# A helical minibinder against a Hymenobacter nucleotidyltransferase family protein

The target was a nucleotidyltransferase family protein from Hymenobacter.

Target sequence: MSPEHEQLYRRTLHALVEAGLEFCVIGSLALRWQCPTLAHWPAHDCDLLVPFDVAQLNRLVQLLQATGWELTLWQKPVPVPLTEAQLRGKYYLRARWQGAILDLSYENAFMRWEEFAPERHWQAGLPLASVPHLLYQCIRRNTPADREILRLCQAAGEASS

Starting binder sequence: SLEEAIAEVAEAIFQYEKAVDTNGLDEELLDKFIDRGESIVDDANELYESVEASGSGEMSEAQEKKARRIERKAESLIRDIKEALQ

Here is the predicted structure of the unmutated complex.
């Protein structure tokens, strides 16, 4: 991840927080920011978990578009305004800006907003999914990369005690 | 179940779209996968609406047959996407 892209993600996320929009950062970026041994893990994208709330999704789209992001729903320009019928079953929106990718997961069957939101860890003013929630997804998926993440995060926890 | 199959289609499309954007995989193939995925999602949403409209909470035999057909389309799409990711 380039420093320019990481700065762009952080500025965008702070703008979402300031607008009062609900989300949490998930995926390898959230782990990278919370686990020192993952500080150089190759995270390229920013992934968010958001509630399936049509009004809030429209506010997210409006803010992201106003700041320069191009949004798609399964590769097609996002309709403005979005309706529930257009969103149902498609699970995520993708925002792109000069090679940076920001995903808004609103319907993920494996990561439920109601379970993640109460345990969010606020770091530097940004809401991150809890490390236990993030590591459970690595356990569930169990790819070689997931296993390496688990090993590195476990080592960090042991070293910091 | 049909809901799990739809979730897996969405996950597979997410992964392939990411691979197109980051690894330069075939964007034309992504468009075809999306067309198939949209058909599957539209069929599933139509089925959900018809089950809700009936008010019984149970699918009819015809609705269950349609659900199984949609599931098979979803499973086929998922296999094709995973193969294209290899």
């Amino acid at each position: 991840m380039s420093p320019e892209h990481e700065q762009l993600y952080r500025r965008t996320l702070h703008a979402l927080v300031e607008a009062g929009l609900e989300f949490c950062v998930i995926g390898s970026l959230a782990l990278r920011w919370q686990c020192p041994t993952l500080a150089h893990w190759p995270a390229h994208d920013c992934d968010l978990l958001v509630p399936f709330d049509v009004a809030q999704l429209n506010r997210l789209v409006q803010l992201l578009q106003a700041t320069g992001w191009e949004l798609t729903l399964w590769q097609k320009p996002v309709p403005v305004p979005l309706t529930e019928a257009q969103l149902r079953g498609k699970y995520y929106l993708r925002a792109r800006w000069q090679g940076a990718i920001l995903d808004l997961s609103y319907e993920n069957a494996f990561m439920r907003w109601e379970e993640f939101a109460p345990e969010r860890h606020w770091q530097a003013g940004l809401p991150l999914a809890s490390v236990p929630h993030l590591l459970y997804q690595c356990i569930r998926r169990n790819t070689p990369a997931d296993r390496e993440i688990l090993r590195l995060c476990q080592a960090a926890g042991e070293a910091s005690s | 179940s049909l809901e799990e199959a739809i979730a897996e289609v969405a996950e597979a499309i997410f992964q392939y779209e990411k691979a197109v954007d980051t690894n330069g995989l075939d964007e034309e193939l992504l468009d075809k996968f999306i067309d198939r995925g949209e058909s599957i999602v539209d069929d599933a949403n139509e089925l959900y609406e018809s089950v809700e409209a009936s008010g019984s909470g149970e699918m009819s035999e015809a609705q269950e047959k349609k659900a199984r057909r949609i599931e098979r389309k979803a499973e086929s799409l998922i296999r094709d996407i995973k193969e294209a990711l290899q």

All structures and binding effects described here, however plausible, were computed rather than measured.

## Helix 1 opposite the target's strands

The first mutant carried F14R, and its predicted affinity improved. Phe14, on the binder's first helix, had rested against the target's Tyr92 and Asp103. Arg14 kept those contacts, added salt bridges to Asp47 and Asp103, and made a backbone hydrogen bond with Arg94. Phenylalanine offers a carboxylate little, so pairing these acids probably outweighed the cost of approaching the positive Arg94. This mutant became the parent, the design on which further mutations were made.

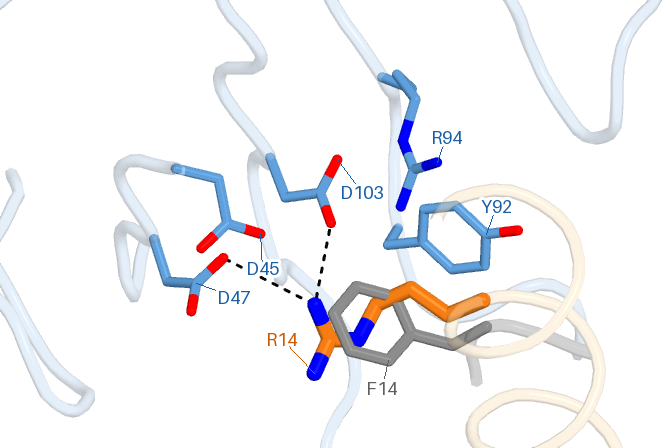
F14R beside the target's Asp47, Tyr92, Arg94 and Asp103, with the old side chain gray, the new one orange and target residues blue. Only one of the repeated predictions is pictured each time, with dashes for its possible hydrogen bonds; the text goes by what most predictions agree on, which may be fewer bonds.

The R14A, D21E variant was predicted to bind far worse, and the parent stayed. Ala14 still touched the target's Tyr92 but could not reach Asp47 or Asp103. Further along the helix, Asp21 had bridged the target's Arg94 and Arg96, whereas the longer Glu21 paired with Arg96 alone. Leaving the target's acids unpaired was a likely cause, though the two mutations were not separated.

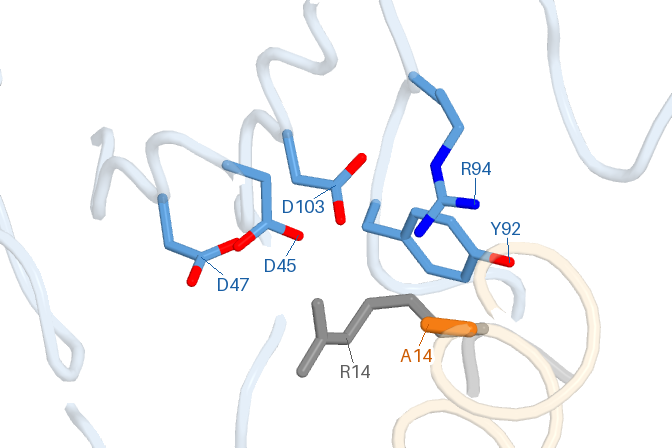
R14A with the target's Asp47, Tyr92, Arg94 and Asp103.

## The Arg88 loop and the Arg96 edge

N45Y with E49D made binding stronger in the model. On the binder's second helix, Asn45 had touched the target's Arg88 and hydrogen-bonded to its backbone. Tyr45 gave up that bond but still lay against the arginine, while Asp49 grazed it from a position that had made no lasting contact. A broad ring and a nearby acid both suit arginine, so either could have helped. Both were carried forward.

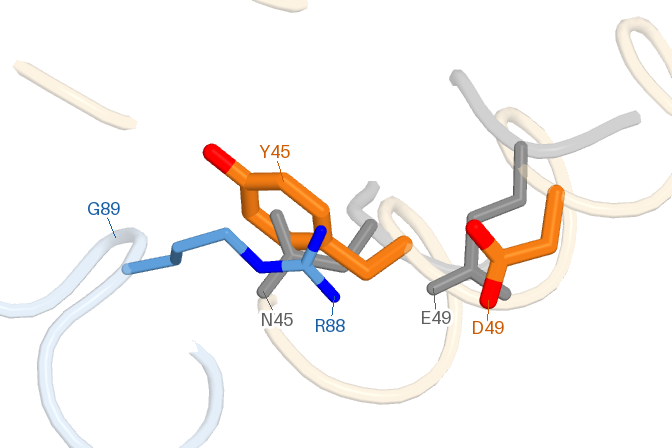
N45Y and E49D near the target's Arg88 and Gly89.

The next mutant combined E3Q and D21K, and its predicted affinity fell. The binder's Gln3 hydrogen-bonded to the target's Tyr91, which Glu3 had only brushed. Lys21 lost the salt bridges to Arg94 and Arg96, turning instead to the target's Asp45 and the Gly99 backbone. Reversing the charge beside two arginines plausibly cost more than the new contacts returned. Neither mutation was kept.

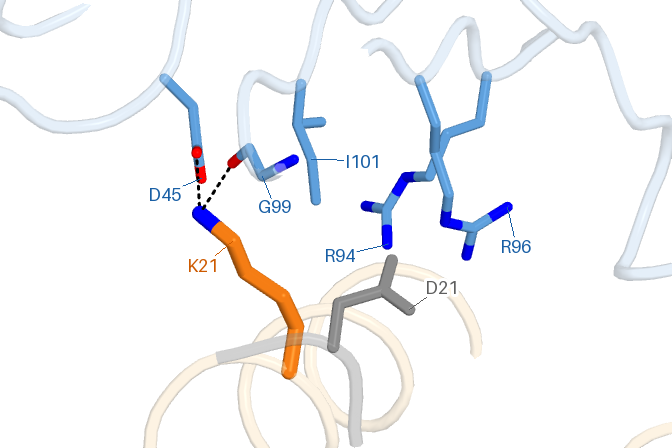
D21K among the target's Asp45, Arg94, Arg96, Gly99 and Ile101.

## Around Trp74, Tyr91 and Phe110

The V9Y variant was expected to bind far worse and was dropped. The binder's Val9 had lain at the fringe of the target's Trp74, and the much larger tyrosine made only glancing contact with Trp74 and Tyr91. Elsewhere, the binder's Ala7 moved from Tyr91 to Phe110, Asp21 lost Ile101, and Ile34 lost Gln75. Such scattered changes suggested that the ring disturbed the seating of the helices without gaining a useful contact itself.

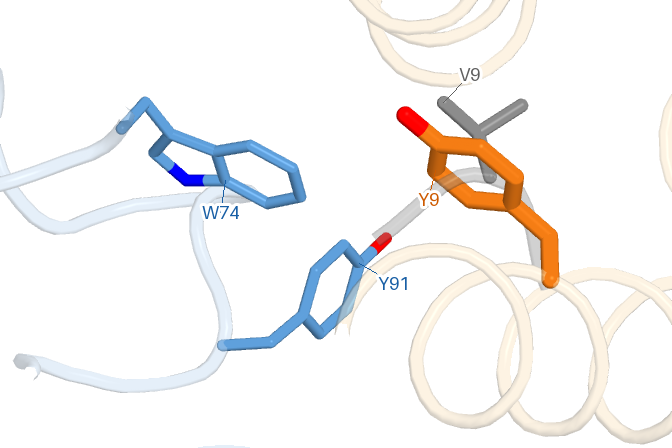
V9Y beside the target's Trp74 and Tyr91.

Together, I6V, A7S and V41I strengthened predicted binding. Val6, like the isoleucine before it, hardly met the target. Ser7 left Ala7's place against the target's Tyr91, settled against Ala109 and Phe110, and hydrogen-bonded to the Ala109 backbone. Ile41 retained valine's contacts with Trp74 and Gly89 and extended to Tyr91. The binder's Glu4 and Glu8 also met Phe110, and Glu3 paired with the target's Arg112.

Better filling between the aromatic rings and a new hold on the loop could both have contributed. This mutant became the parent. In its model, the binder's Tyr45 also reached Gly89 and Tyr91 and hydrogen-bonded to Tyr91 and Glu107, while Asp49 formed a salt bridge with Arg88.

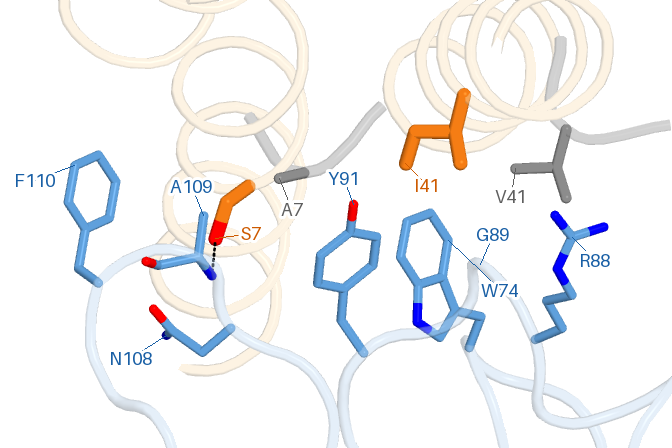
V41I and A7S with the target's Trp74, Gly89, Tyr91, Ala109 and Phe110.

## Across both helices

With S7A, R14H and Y45N, predicted affinity dropped sharply. Ala7, lacking a hydroxyl, lost the hydrogen bond to the target's Ala109. His14 touched Tyr91 and Tyr92 and hydrogen-bonded to Asp103, but this shorter, mostly neutral side chain made no salt bridges. Asn45 returned to Arg88 and its backbone, giving up tyrosine's reach to Tyr91 and Glu107. With several sites altered at once, no single mutation could be blamed, and the parent was retained.

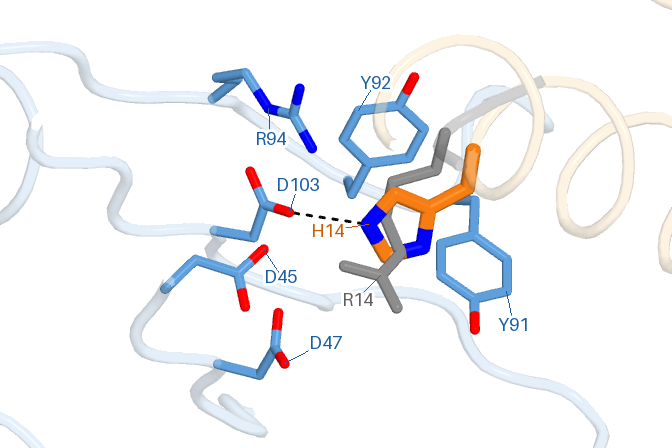
R14H near the target's Asp47, Tyr91, Tyr92 and Asp103.

The A10I, L30Y, Y45K variant also bound far worse by prediction and was set aside. Ile10 reached the target's Trp74 and Tyr92 as well as alanine's partner, Tyr91, but the binder's Ile13 lost its contact with Trp74. Tyr30 did not keep leucine's contact with Gln75. Lys45 exchanged tyrosine's interactions for backbone hydrogen bonds to Ala85 and Arg88 and contact with Lys90. Added bulk at position 10 may have displaced the binder, and a cation may have suited the basic loop poorly.

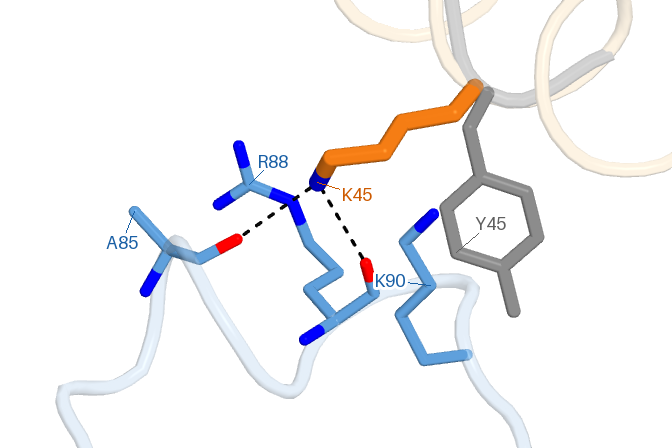
Y45K with the target's Ala85, Arg88 and Lys90, the old binder being laid onto the new pose.

## The acidic patch and the Asn108–Arg112 loop

R14W made no appreciable difference to predicted binding, so the parent kept its arginine. Trp14 formed no salt bridges, but it spread over the target's Asp47, Tyr92, Asp103 and Met111 and hydrogen-bonded to Asp103. The binder's Lys18 took over the pairing with Asp47. A positive charge at position 14 was therefore dispensable in the model, perhaps because a broad ring bearing a hydrogen-bond donor could compensate.

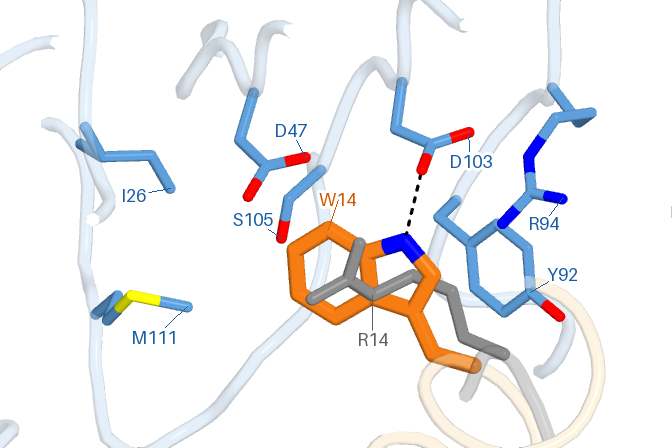
R14W against the target's Asp47, Tyr92, Asp103 and Met111.

The following mutant carried E3K, and its predicted affinity held about level. The binder's Glu3 had formed a salt bridge with the target's Arg112, whereas Lys3 merely brushed Ala109. Tolerance of a charge reversal suggested that this bridge added little, as is common for ion pairs at the watery rim of an interface. The parent was unchanged.

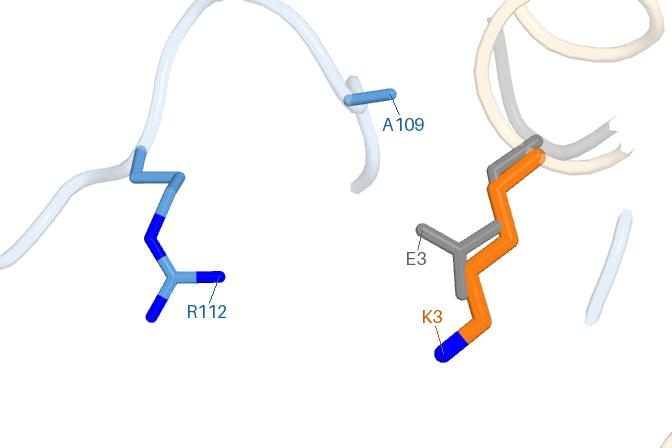
E3K near the target's Ala109 and Arg112.

The E11M, R14K, A53D variant was predicted to bind about as well as the parent and did not replace it. Lys14 reproduced arginine's salt bridges to the target's Asp47 and Asp103 and its contact with Tyr92. Met11 lost glutamate's hydrogen bond to Asn108 and salt bridge to Arg140, but the binder's Glu8 picked up Arg140. Position 53 stayed clear of the target. Lysine seemed an adequate substitute, although opposing effects could have cancelled.

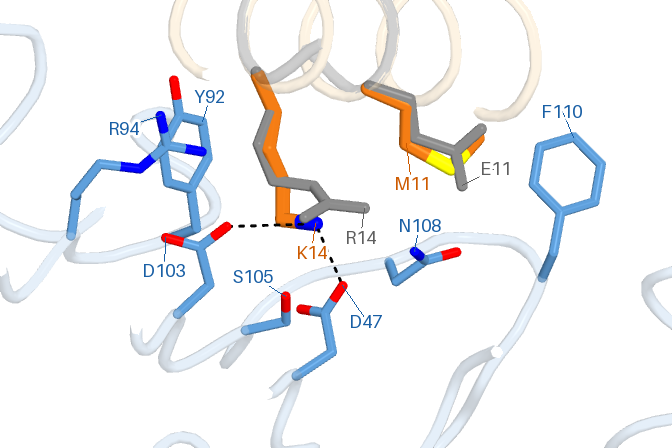
R14K and E11M with the target's Asp47, Tyr92, Asp103 and Asn108.

## The strand surface around Tyr92 and Arg94

E17L, D21P and D49F together weakened binding in the model, and none was kept. The binder's Glu17 had hydrogen-bonded to the target's Tyr92 and formed salt bridges with Arg94 and Arg96, but Leu17 touched only Gln75. Pro21 and Phe49 made no lasting target contact, so the bridges from Asp21 to Arg94 and Arg96 and from Asp49 to Arg88 vanished too. Removing these acids probably explained the loss, and proline may also have strained the helix.

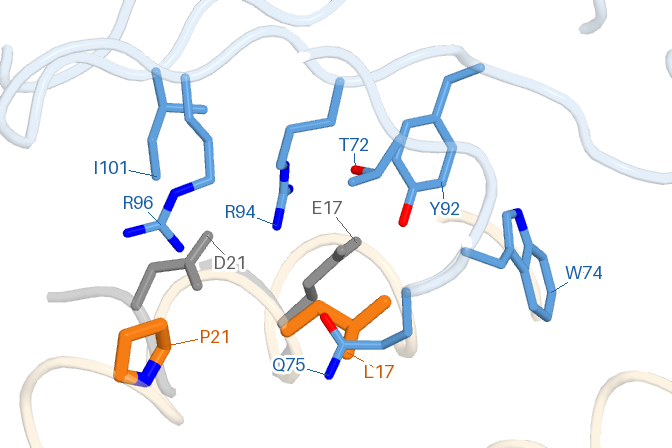
E17L and D21P opposite the target's Gln75, Tyr92, Arg94 and Arg96.

The next mutant joined E11G, R14F and E17N, and its predicted affinity fell steeply. Gly11 lost the target's Asn108 and Arg140, and glycine tends to loosen a helix. Phe14 lay against Tyr91, Tyr92 and Asp103 without arginine's salt bridges. Asn17 hydrogen-bonded to Tyr92 and Arg94 but lacked glutamate's charge. The binder's Lys18 moved in to pair with Asp47 and Asp103, apparently without making up the deficit. The parent stayed.

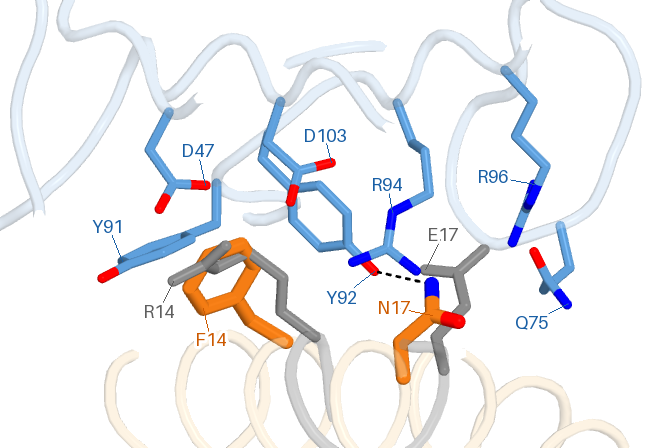
R14F and E17N with the target's Asp47, Tyr92, Arg94, Arg96 and Asp103.

The R14N variant was expected to bind worse and was not adopted. Asn14 touched the target's Tyr92 and hydrogen-bonded to Asp103, but arginine's salt bridges were gone, as was the bridge from the binder's Glu17 to Arg94. Since tryptophan had been tolerated, a hydrogen bond to Asp103 seemed to need the support of either positive charge or a large contact surface.

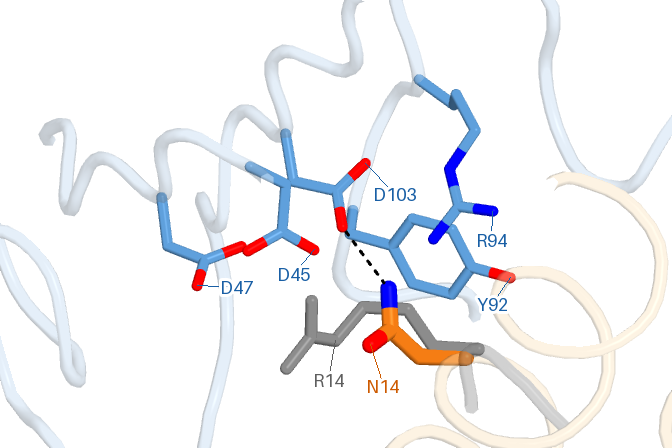
R14N facing the target's Asp47, Tyr92, Arg94 and Asp103.

E17Q made predicted binding weaker, and the parent was retained. Gln17 hydrogen-bonded to the target's Gln75, Tyr92 and the Trp74 backbone, but lost glutamate's salt bridges to Arg94 and Arg96. On the second helix, the binder's Ile41 and Tyr45 also lost some of their hold on Tyr91. Because glutamine nearly matches glutamate in shape, the result pointed to the value of the negative charge.

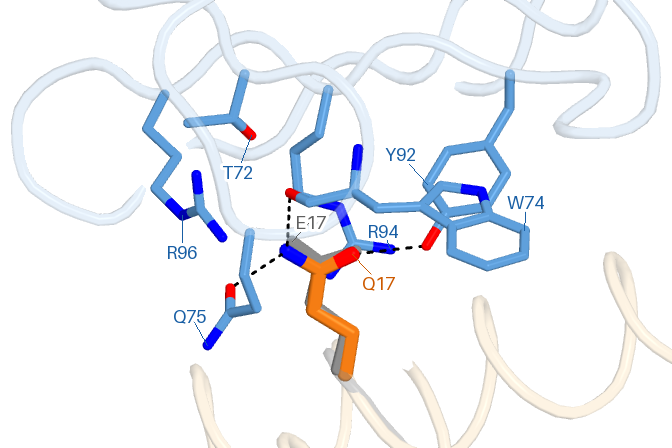
E17Q among the target's Trp74, Gln75, Tyr92, Arg94 and Arg96.

## The interface as a whole

The best design was the sixth mutant, which differed from the start by I6V, A7S, F14R, V41I, N45Y and E49D. It was predicted to bind far better than the starting binder, with a confidently modelled interface.

Final binder sequence: SLEEAVSEVAEAIRQYEKAVDTNGLDEELLDKFIDRGESIIDDAYELYDSVEASGSGEMSEAQEKKARRIERKAESLIRDIKEALQ

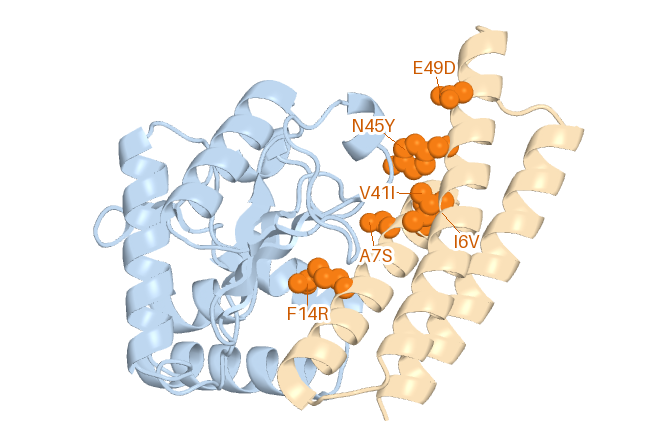
The whole final complex, with the target pale blue, the binder pale orange and the side chains that differ from the start as orange spheres.

The predictions favored a first helix that matched the neighboring charges on the target's strands. Binder position 14, facing Asp47 and Asp103, did best with arginine, with tryptophan and apparently lysine comparable, while phenylalanine and asparagine fell short. Opposite Arg94 and Arg96, they favored glutamate at binder position 17 and, on evidence from combined mutations only, aspartate at 21.

Also on combined evidence, they favored a small hydrogen-bonding serine at binder position 7 against the Ala109 loop, isoleucine at 41 between Trp74 and Tyr91, and tyrosine at 45 with aspartate at 49 along the Arg88 loop. Binder position 3 accepted either charge. The changes to avoid were a bulky ring at binder position 9, a small side chain at 14, loss of the acid at 17 or 21, and possibly added bulk at 10 or 30.